The target is a DNA-directed RNA polymerase sigma-70 factor from Cytophagales.

Target sequence: MNQPLERDFEQYLEHYERMISKVARIYSHDQEGQKDLIQEIVLQLWRAFPKYEASKSTSTWTYRIALNVSISFLRKEKSRREGEESYRQEWPVYSSPPTDNDERIEQLYRFMDQVKSTDKALLLLLLEGFKNKEIASIMGISTSLVSTKIFRIKEQLKVYFESLNQ

Starting nanobody, numbered sequentially along the chain: QVQLVESGGGLVQPGGSLRLSCAASRSISLLNDTGWYRQAPGKERESVASHFGFTPPNYADSVKGRFTISRDNAKNTVYLQMNSLKPEDTAVYYCTTRNVLTKEESWGQGTQVTVSS

Here is the predicted structure of the unmutated complex.
């Protein structure tokens, strides 16, 4: 492994540590799963790092890889859990770290447990301030489809949080 | 390979405290998952605590609330603070690190912790 490339990658990881952890938290069901998912994301980022083109947004590139890995991870975990338990069961939301959690964040994770894996990605990117065109590029879908899904998920989110205030 | 040297073990009474140190031969980064294992006589080695810099530390149920793993990156040192020690904590304690890209593990030689009245 080239020592200067490894050092550059470590510096890159320091800038994206929190984002990678947040994505993995959303797509895992416990602390062990989050750790496993982060390790897989880091591996895939490392594999892609020599070919990364700095002329494009680093955050878009990082989100694309992290979300693709995470969606695949969640799909495999759902299939494994269904095979082991023989019951229909919703995936539990992993809520950690305890010192940084507040009630709104916990409620948001509970909502995300109710939505499909690709809709989790769309909601996350919307909350991070990405525009529809950027979301479409990251997720590999049309801008028109992004607009339709955003409208629907915003309505669902509004209803969900209004129900909690009752 | 990272070389790891543990220190800080010893004999202590139940309810006492010890702080184990693990000096690493080179920098430990976000690419390293660090931890502590222990092995009591006649038992299998078990994980006590681990810390992957992306996530909060993870602890064995038997030590939660009593043990704290930490690191000092400036000193390339990993610590295990052990409070409210019990005779069941008597073991050789090993510091470990694993590179998450290569999966290679490094282990220290171990330090003895003995808790007896």

All structures and changes in binding described here are a computational model's predictions, not measurements.

## Round 1: V100G

V100G makes a poorer predicted binder than the starting nanobody, which remains the parent sequence (the best design so far). V100, in CDR3, rests against the target's Q39. Glycine removes that side chain and makes the backbone more flexible, either of which could explain why the model cannot place the variant reliably.

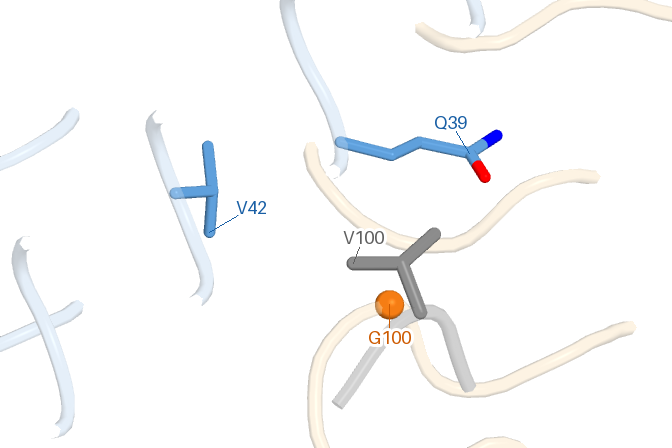
V100G laid onto the parent's pose near Q39 and V42, with the old side chain in gray, the new residue in orange and target residues in blue. The close-ups each come from a single predicted structure, whose polar contacts are dashed; the text follows the consensus of the predictions, so the two can differ.

## Round 2: F52L and V100I

Together, F52L and V100I come out behind in the prediction and are dropped. In the parent, F52 in CDR2 lies against target residues K35, I38 and Q39, and V100 also meets Q39. Leucine may cover this patch less well than a flat ring, but the variant's pose is uncertain and the two mutations cannot be separated here.

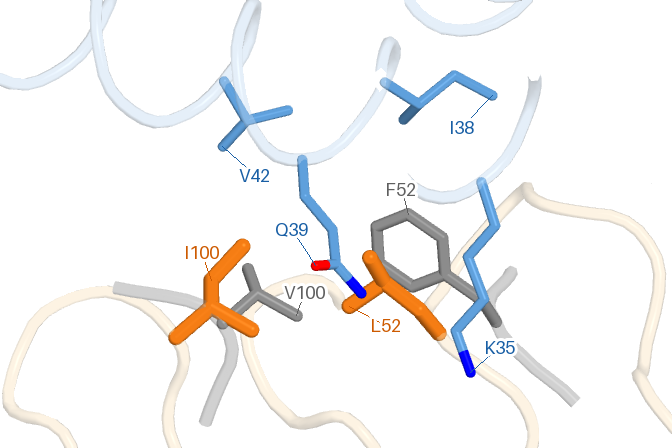
F52L and V100I beside target residues K35, I38, Q39 and V42.

## Round 3: S50K

S50K is expected to hurt binding, so serine stays. This CDR2 residue only grazes the target's K35. A lysine would bring extra length and a like charge close to K35, a plausible problem, although there is no dependable pose to confirm it.

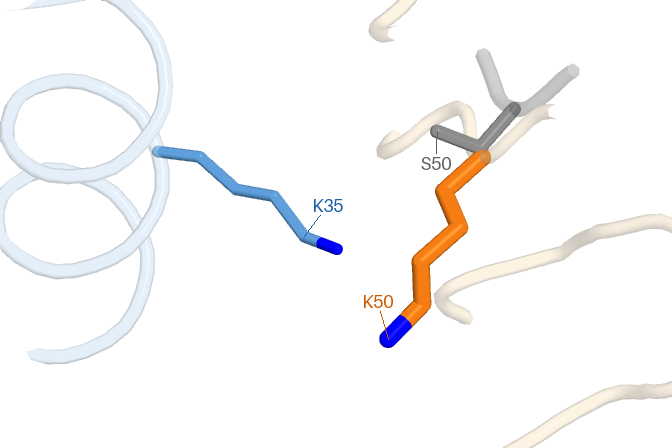
S50K next to the target's K35.

## Round 4: F52V, P57D and L101Y

The combination of F52V, P57D and L101Y is predicted to destabilize the complex and is set aside. Valine shrinks the side chain facing the target's K35, I38 and Q39, and aspartate replaces a proline that brushes its Q31. Tyrosine adds bulk and a hydroxyl where L101, in CDR3, sits against the target's hydrophobic V42, L43 and W46. The model finds no convincing arrangement, and any of these changes could be responsible.

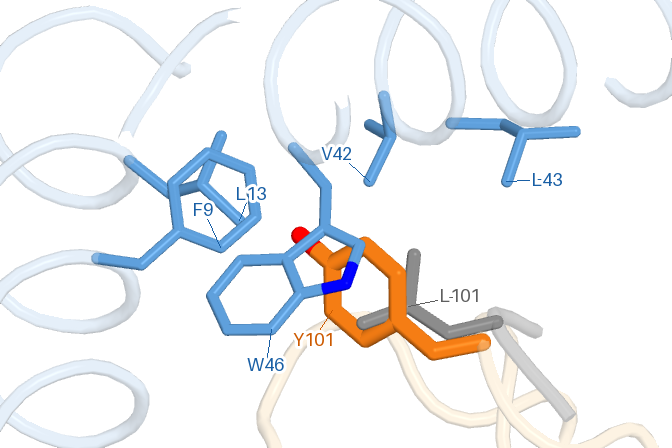
L101Y laid onto the parent's pose, with target residues F9, L13, V42, L43 and W46.

## Round 5: N32Y

N32Y comes out ahead in the prediction and joins the parent sequence. Neither asparagine nor tyrosine at this CDR1 position keeps a steady hold on the target, and the binder's F54 actually loses contact with the target's L13. The contacts do not explain the gain.

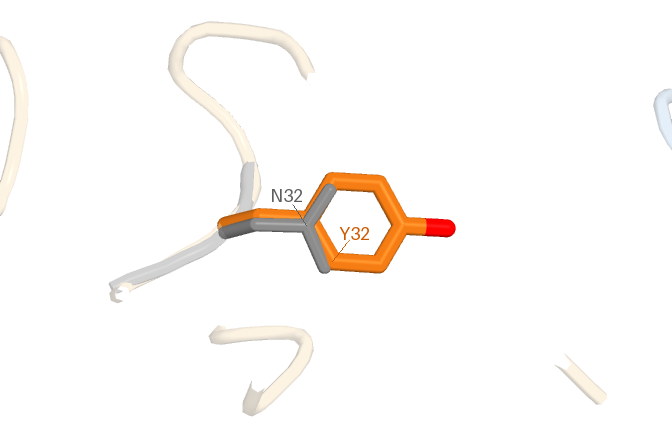
N32Y, with no target residue close enough to be drawn.

## Round 6: L31G, G53L and T55N

With L31G, G53L and T55N, the design falls far behind in the prediction, and none is kept. L31, in CDR1, nestles against target residues F9, E10 and L13, while G53 and T55 in CDR2 make only glancing contact. Stripping away the leucine is a likely cost, though crowding at position 53 or the change at 55 could contribute. The variant has no trustworthy pose.

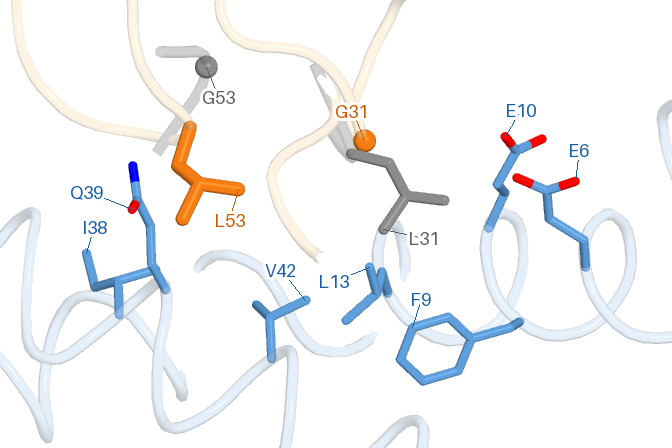
L31G and G53L laid onto the parent's pose, with target residues including F9, E10, L13 and I38.

## Round 7: S29D, L30A and F52W

S29D, L30A and F52W together give a poorer predicted binder, leaving the parent unchanged. In CDR1, S29 hydrogen-bonds to the target's E10, and L30 lies across its L13, E14 and E17. Aspartate could be repelled by these glutamates, alanine offers less surface, and tryptophan may be too large beside the target's K35, I38 and Q39. With the binder's placement unresolved, these remain possibilities.

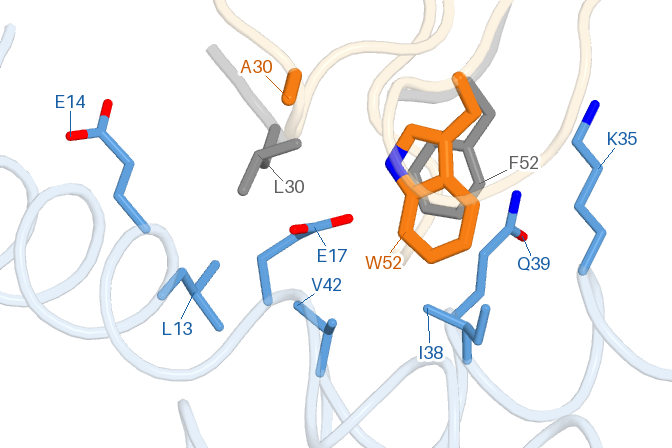
F52W and L30A laid onto the parent's pose, with target residues including L13, E14, E17, K35 and I38.

## Round 8: L30I and N99R

L30I and N99R are predicted to stabilize the complex, and both are carried forward. Where N99 in CDR3 hardly reached the target's E6, arginine forms a salt bridge with it. I30 stays on the target's L13 and trades E14 and E17 for E10. Elsewhere, the binder's N58 gains a hydrogen bond to E32 and its L101 reaches E6. The charge pair is an appealing explanation, but neither mutation is tested alone.

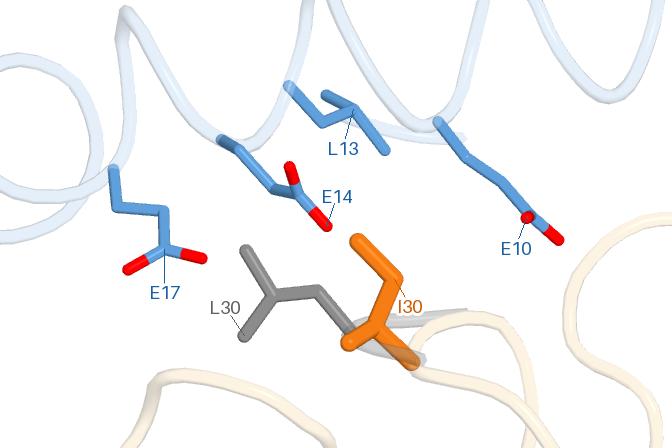
L30I among target residues E10, L13, E14 and E17.

## Round 9: V100I

V100I leaves predicted binding about the same, and valine is retained. Isoleucine leans on the target's Q39 just as valine does, so its extra carbon seems to add little. This points toward F52L as the trouble in round 2, although the parent has changed since then.

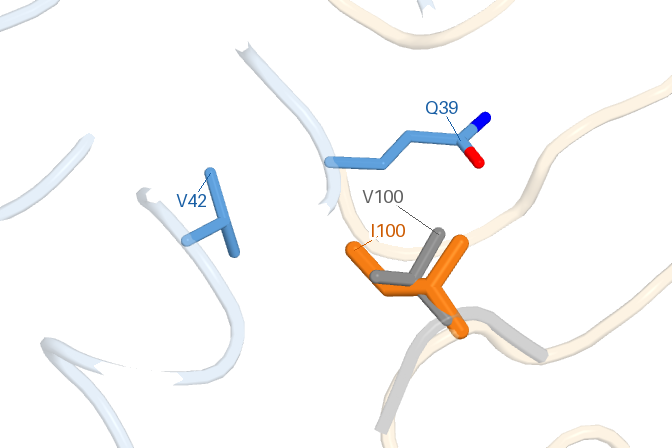
V100I near the target's Q39 and V42.

## Round 10: F54G

F54G is expected to hurt binding badly and is discarded. The ring of F54, in CDR2, sits among target residues E17, I20, I38 and V42, whereas glycine only skims S21, Q34 and I38. The binder shifts, making some new contacts through L31 and T55 but losing the hydrogen bonds from S29 to the target's E10 and from D33 to its Q39. The ring appears to anchor the interface in a largely hydrophobic patch.

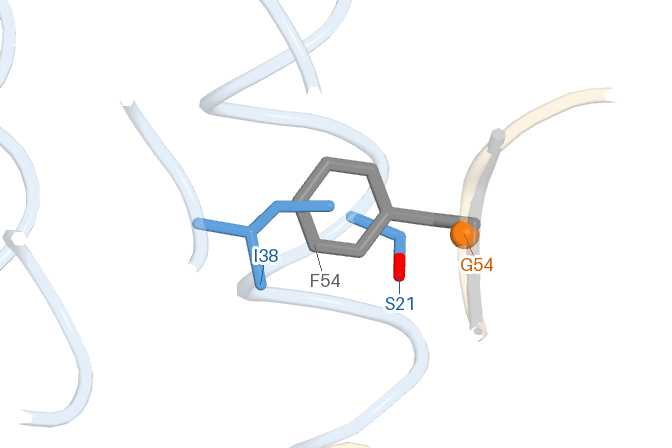
F54G near target residues S21 and I38, with the old binder laid onto the new pose.

## Round 11: G53S, T55I and P56G

The CDR2 mutations G53S, T55I and P56G yield a better predicted binder, which becomes the parent sequence. T55 met only the target's I38, while I55 spreads across Q34, K35 and I38. S53 lightly touches I38, and position 56 has no lasting contact before or after. CDR1 also packs more fully, although the binder's D33 and S50 lose their polar links to the target's K35, and D33 its bond to Q39. Added nonpolar contact may outweigh those losses, but the credit belongs to the whole set.

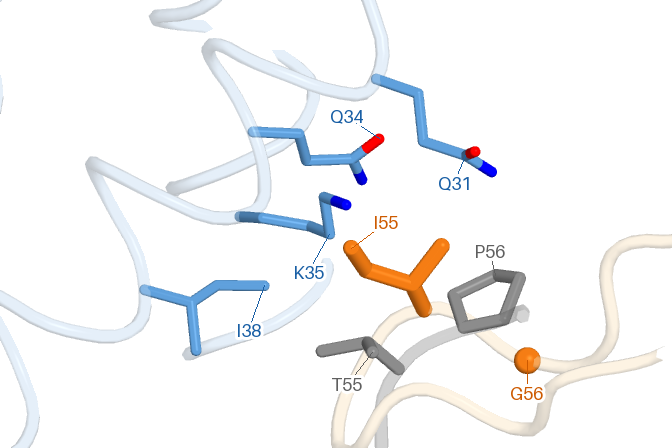
T55I and P56G with target residues Q31, Q34, K35 and I38.

## Round 12: F54W and V100F

F54W with V100F is a much poorer predicted binder, and the parent stands. W54 keeps phenylalanine's contacts with target residues L13, E17, I20, I38 and V42, plus the backbone hydrogen bond to S21. F100 adds I38 to valine's Q39 and V42. The binder's F52 and K103 lose touch with Q31 and Q39 respectively, while its I55 gains Q31. These modest changes do not account for so large a drop, though the bigger rings may fit with strain.

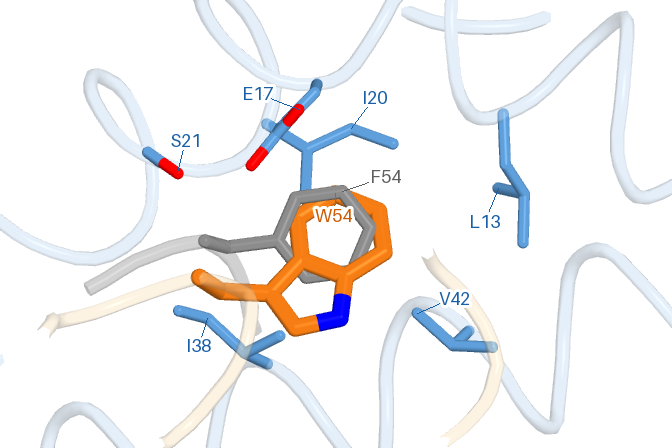
F54W among target residues L13, E17, I20, S21, I38 and V42.

## Round 13: S29R and F54R

S29R and F54R come out behind in the prediction and are not adopted. R29 gives up the hydrogen bond to the target's E10 for a salt bridge with E14. R54 leaves the hydrophobic patch to lie against the target's E17 and R18, close to the latter's like charge, and the pose shifts. The new salt bridges, including one from the binder's D33 to K35, apparently fail to make up for what is lost.

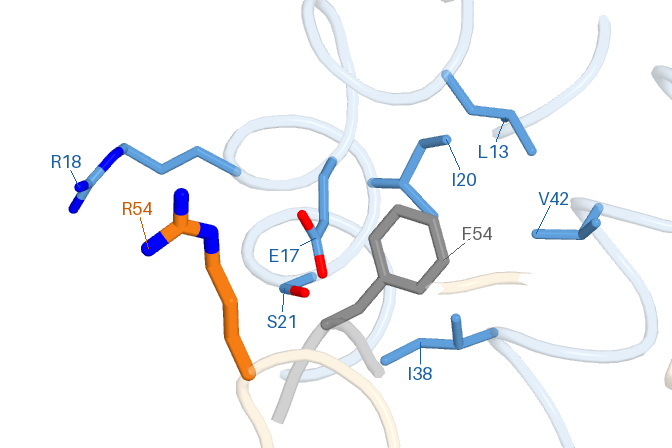
F54R with target residues including L13, E17, R18, I20 and I38.

## Round 14: R99Y and L101M

R99Y and L101M finish about level with the parent in the prediction, so neither is taken up. Y99 replaces the salt bridge to the target's E6 with a hydrogen bond. M101 keeps leucine's contacts with the target's V42, L43 and W46, adding F9 and a backbone hydrogen bond to Q39, while the binder's V100 slips off Q39. Both substitutions may be tolerated, or one may offset the other.

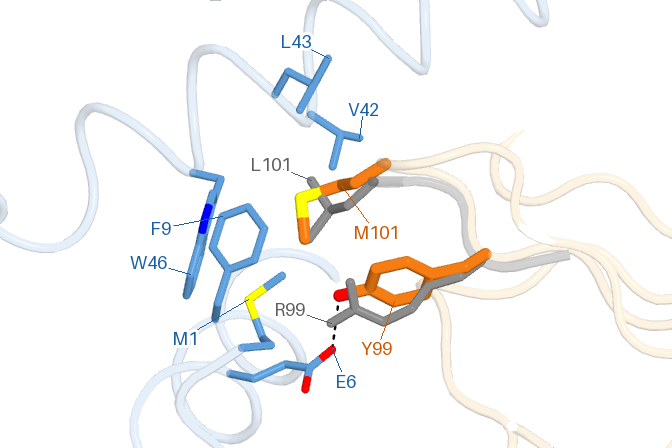
L101M and R99Y with target residues including E6, F9, V42, L43 and W46.

## Round 15: I30T

I30T is predicted to destabilize the complex severely, so isoleucine stays. In the current parent, I30 covers target residues L13, E14 and E17, but threonine scarcely reaches E17. The binder's L101 also loses V42, and new polar links from D33 to the target's K35 and from S53 to its E17 do not rescue the design. Threonine is branched like isoleucine but smaller and polar, which suggests that this position needs nonpolar bulk.

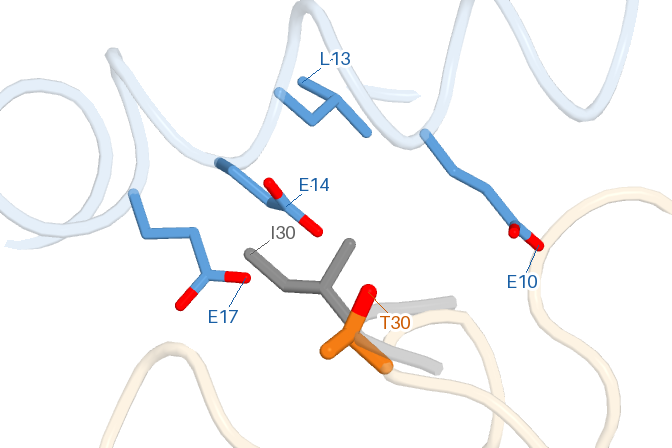
I30T beside target residues E10, L13, E14 and E17.

## Round 16: N58S and K103G

N58S and K103G make little difference to predicted binding, and the parent is kept. In CDR2, serine only brushes the target's Q31, where asparagine rested. In CDR3, glycine gives up lysine's contact with the target's Q39, and V100 loses Q39 too. These contacts seem to contribute little.

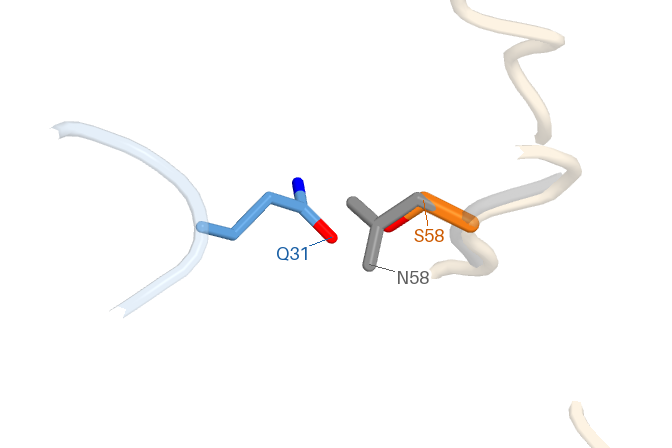
N58S next to the target's Q31.

## Round 17: L31T, F54L and V100Y

Combining L31T, F54L and V100Y puts the design far behind in the prediction, and all are rejected. Threonine offers less nonpolar surface to the target's E6, F9, E10 and L13, leucine replaces the ring lodged by its I20, I38 and V42, and tyrosine adds bulk beside its Q39. The model cannot settle on a pose, so the cost cannot be assigned to any one mutation.

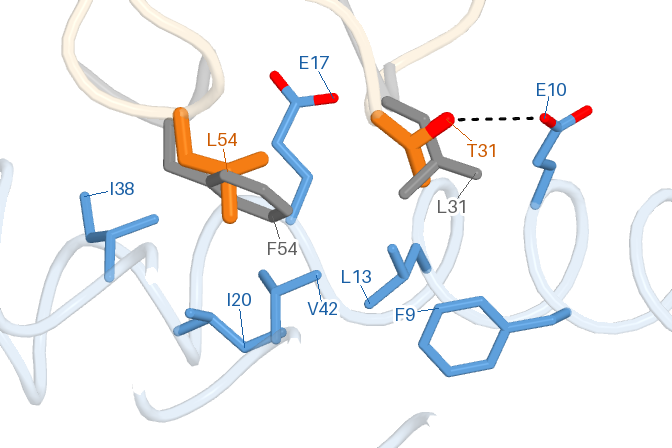
F54L and L31T with target residues including F9, L13, I20, I38 and V42.

## What the predictions favor

The best design comes from round 11 and carries L30I, N32Y, G53S, T55I, P56G and N99R. It is a far better predicted binder than the starting nanobody, with moderate confidence in its modelled interface.

Final sequence: QVQLVESGGGLVQPGGSLRLSCAASRSISILYDTGWYRQAPGKERESVASHFSFIGPNYADSVKGRFTISRDNAKNTVYLQMNSLKPEDTAVYYCTTRRVLTKEESWGQGTQVTVSS

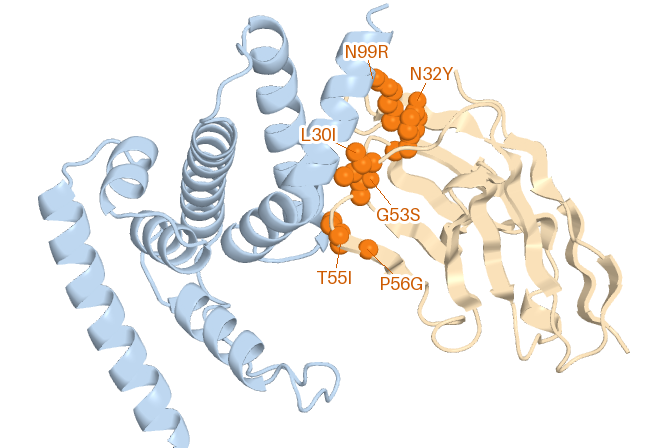
The final complex, with the target in pale blue, the binder in pale orange and side chains that differ from the start as orange spheres.

The predictions favor a binder that covers the nonpolar surface of the target's helices. The clearest evidence is for phenylalanine at binder position 54, against the target's L13, I20, I38 and V42, and for isoleucine or leucine at 30, against its L13. The favored design also has L31 by the target's F9, F52 and I55 along its K35, and L101 on its V42, L43 and W46, though these positions are only tested in combinations. Methionine appears acceptable at 101, and valine or isoleucine suits 100.

Around this core, the binder's S29 and R99 give the target's E10 and E6 polar partners, though a salt bridge at 99 does not look essential. Y32 is favored for reasons the contacts leave open, while 58 and 103 seem tolerant of smaller residues.

The changes to avoid are glycine at 54 or 100, threonine at 30, and lysine at 50 near the target's K35. Every combination that replaces L31, F52 or F54, or puts an aromatic ring at 100, also fares worse. In these models, new hydrogen bonds and salt bridges do not compensate for losing the packing at 30 or 54.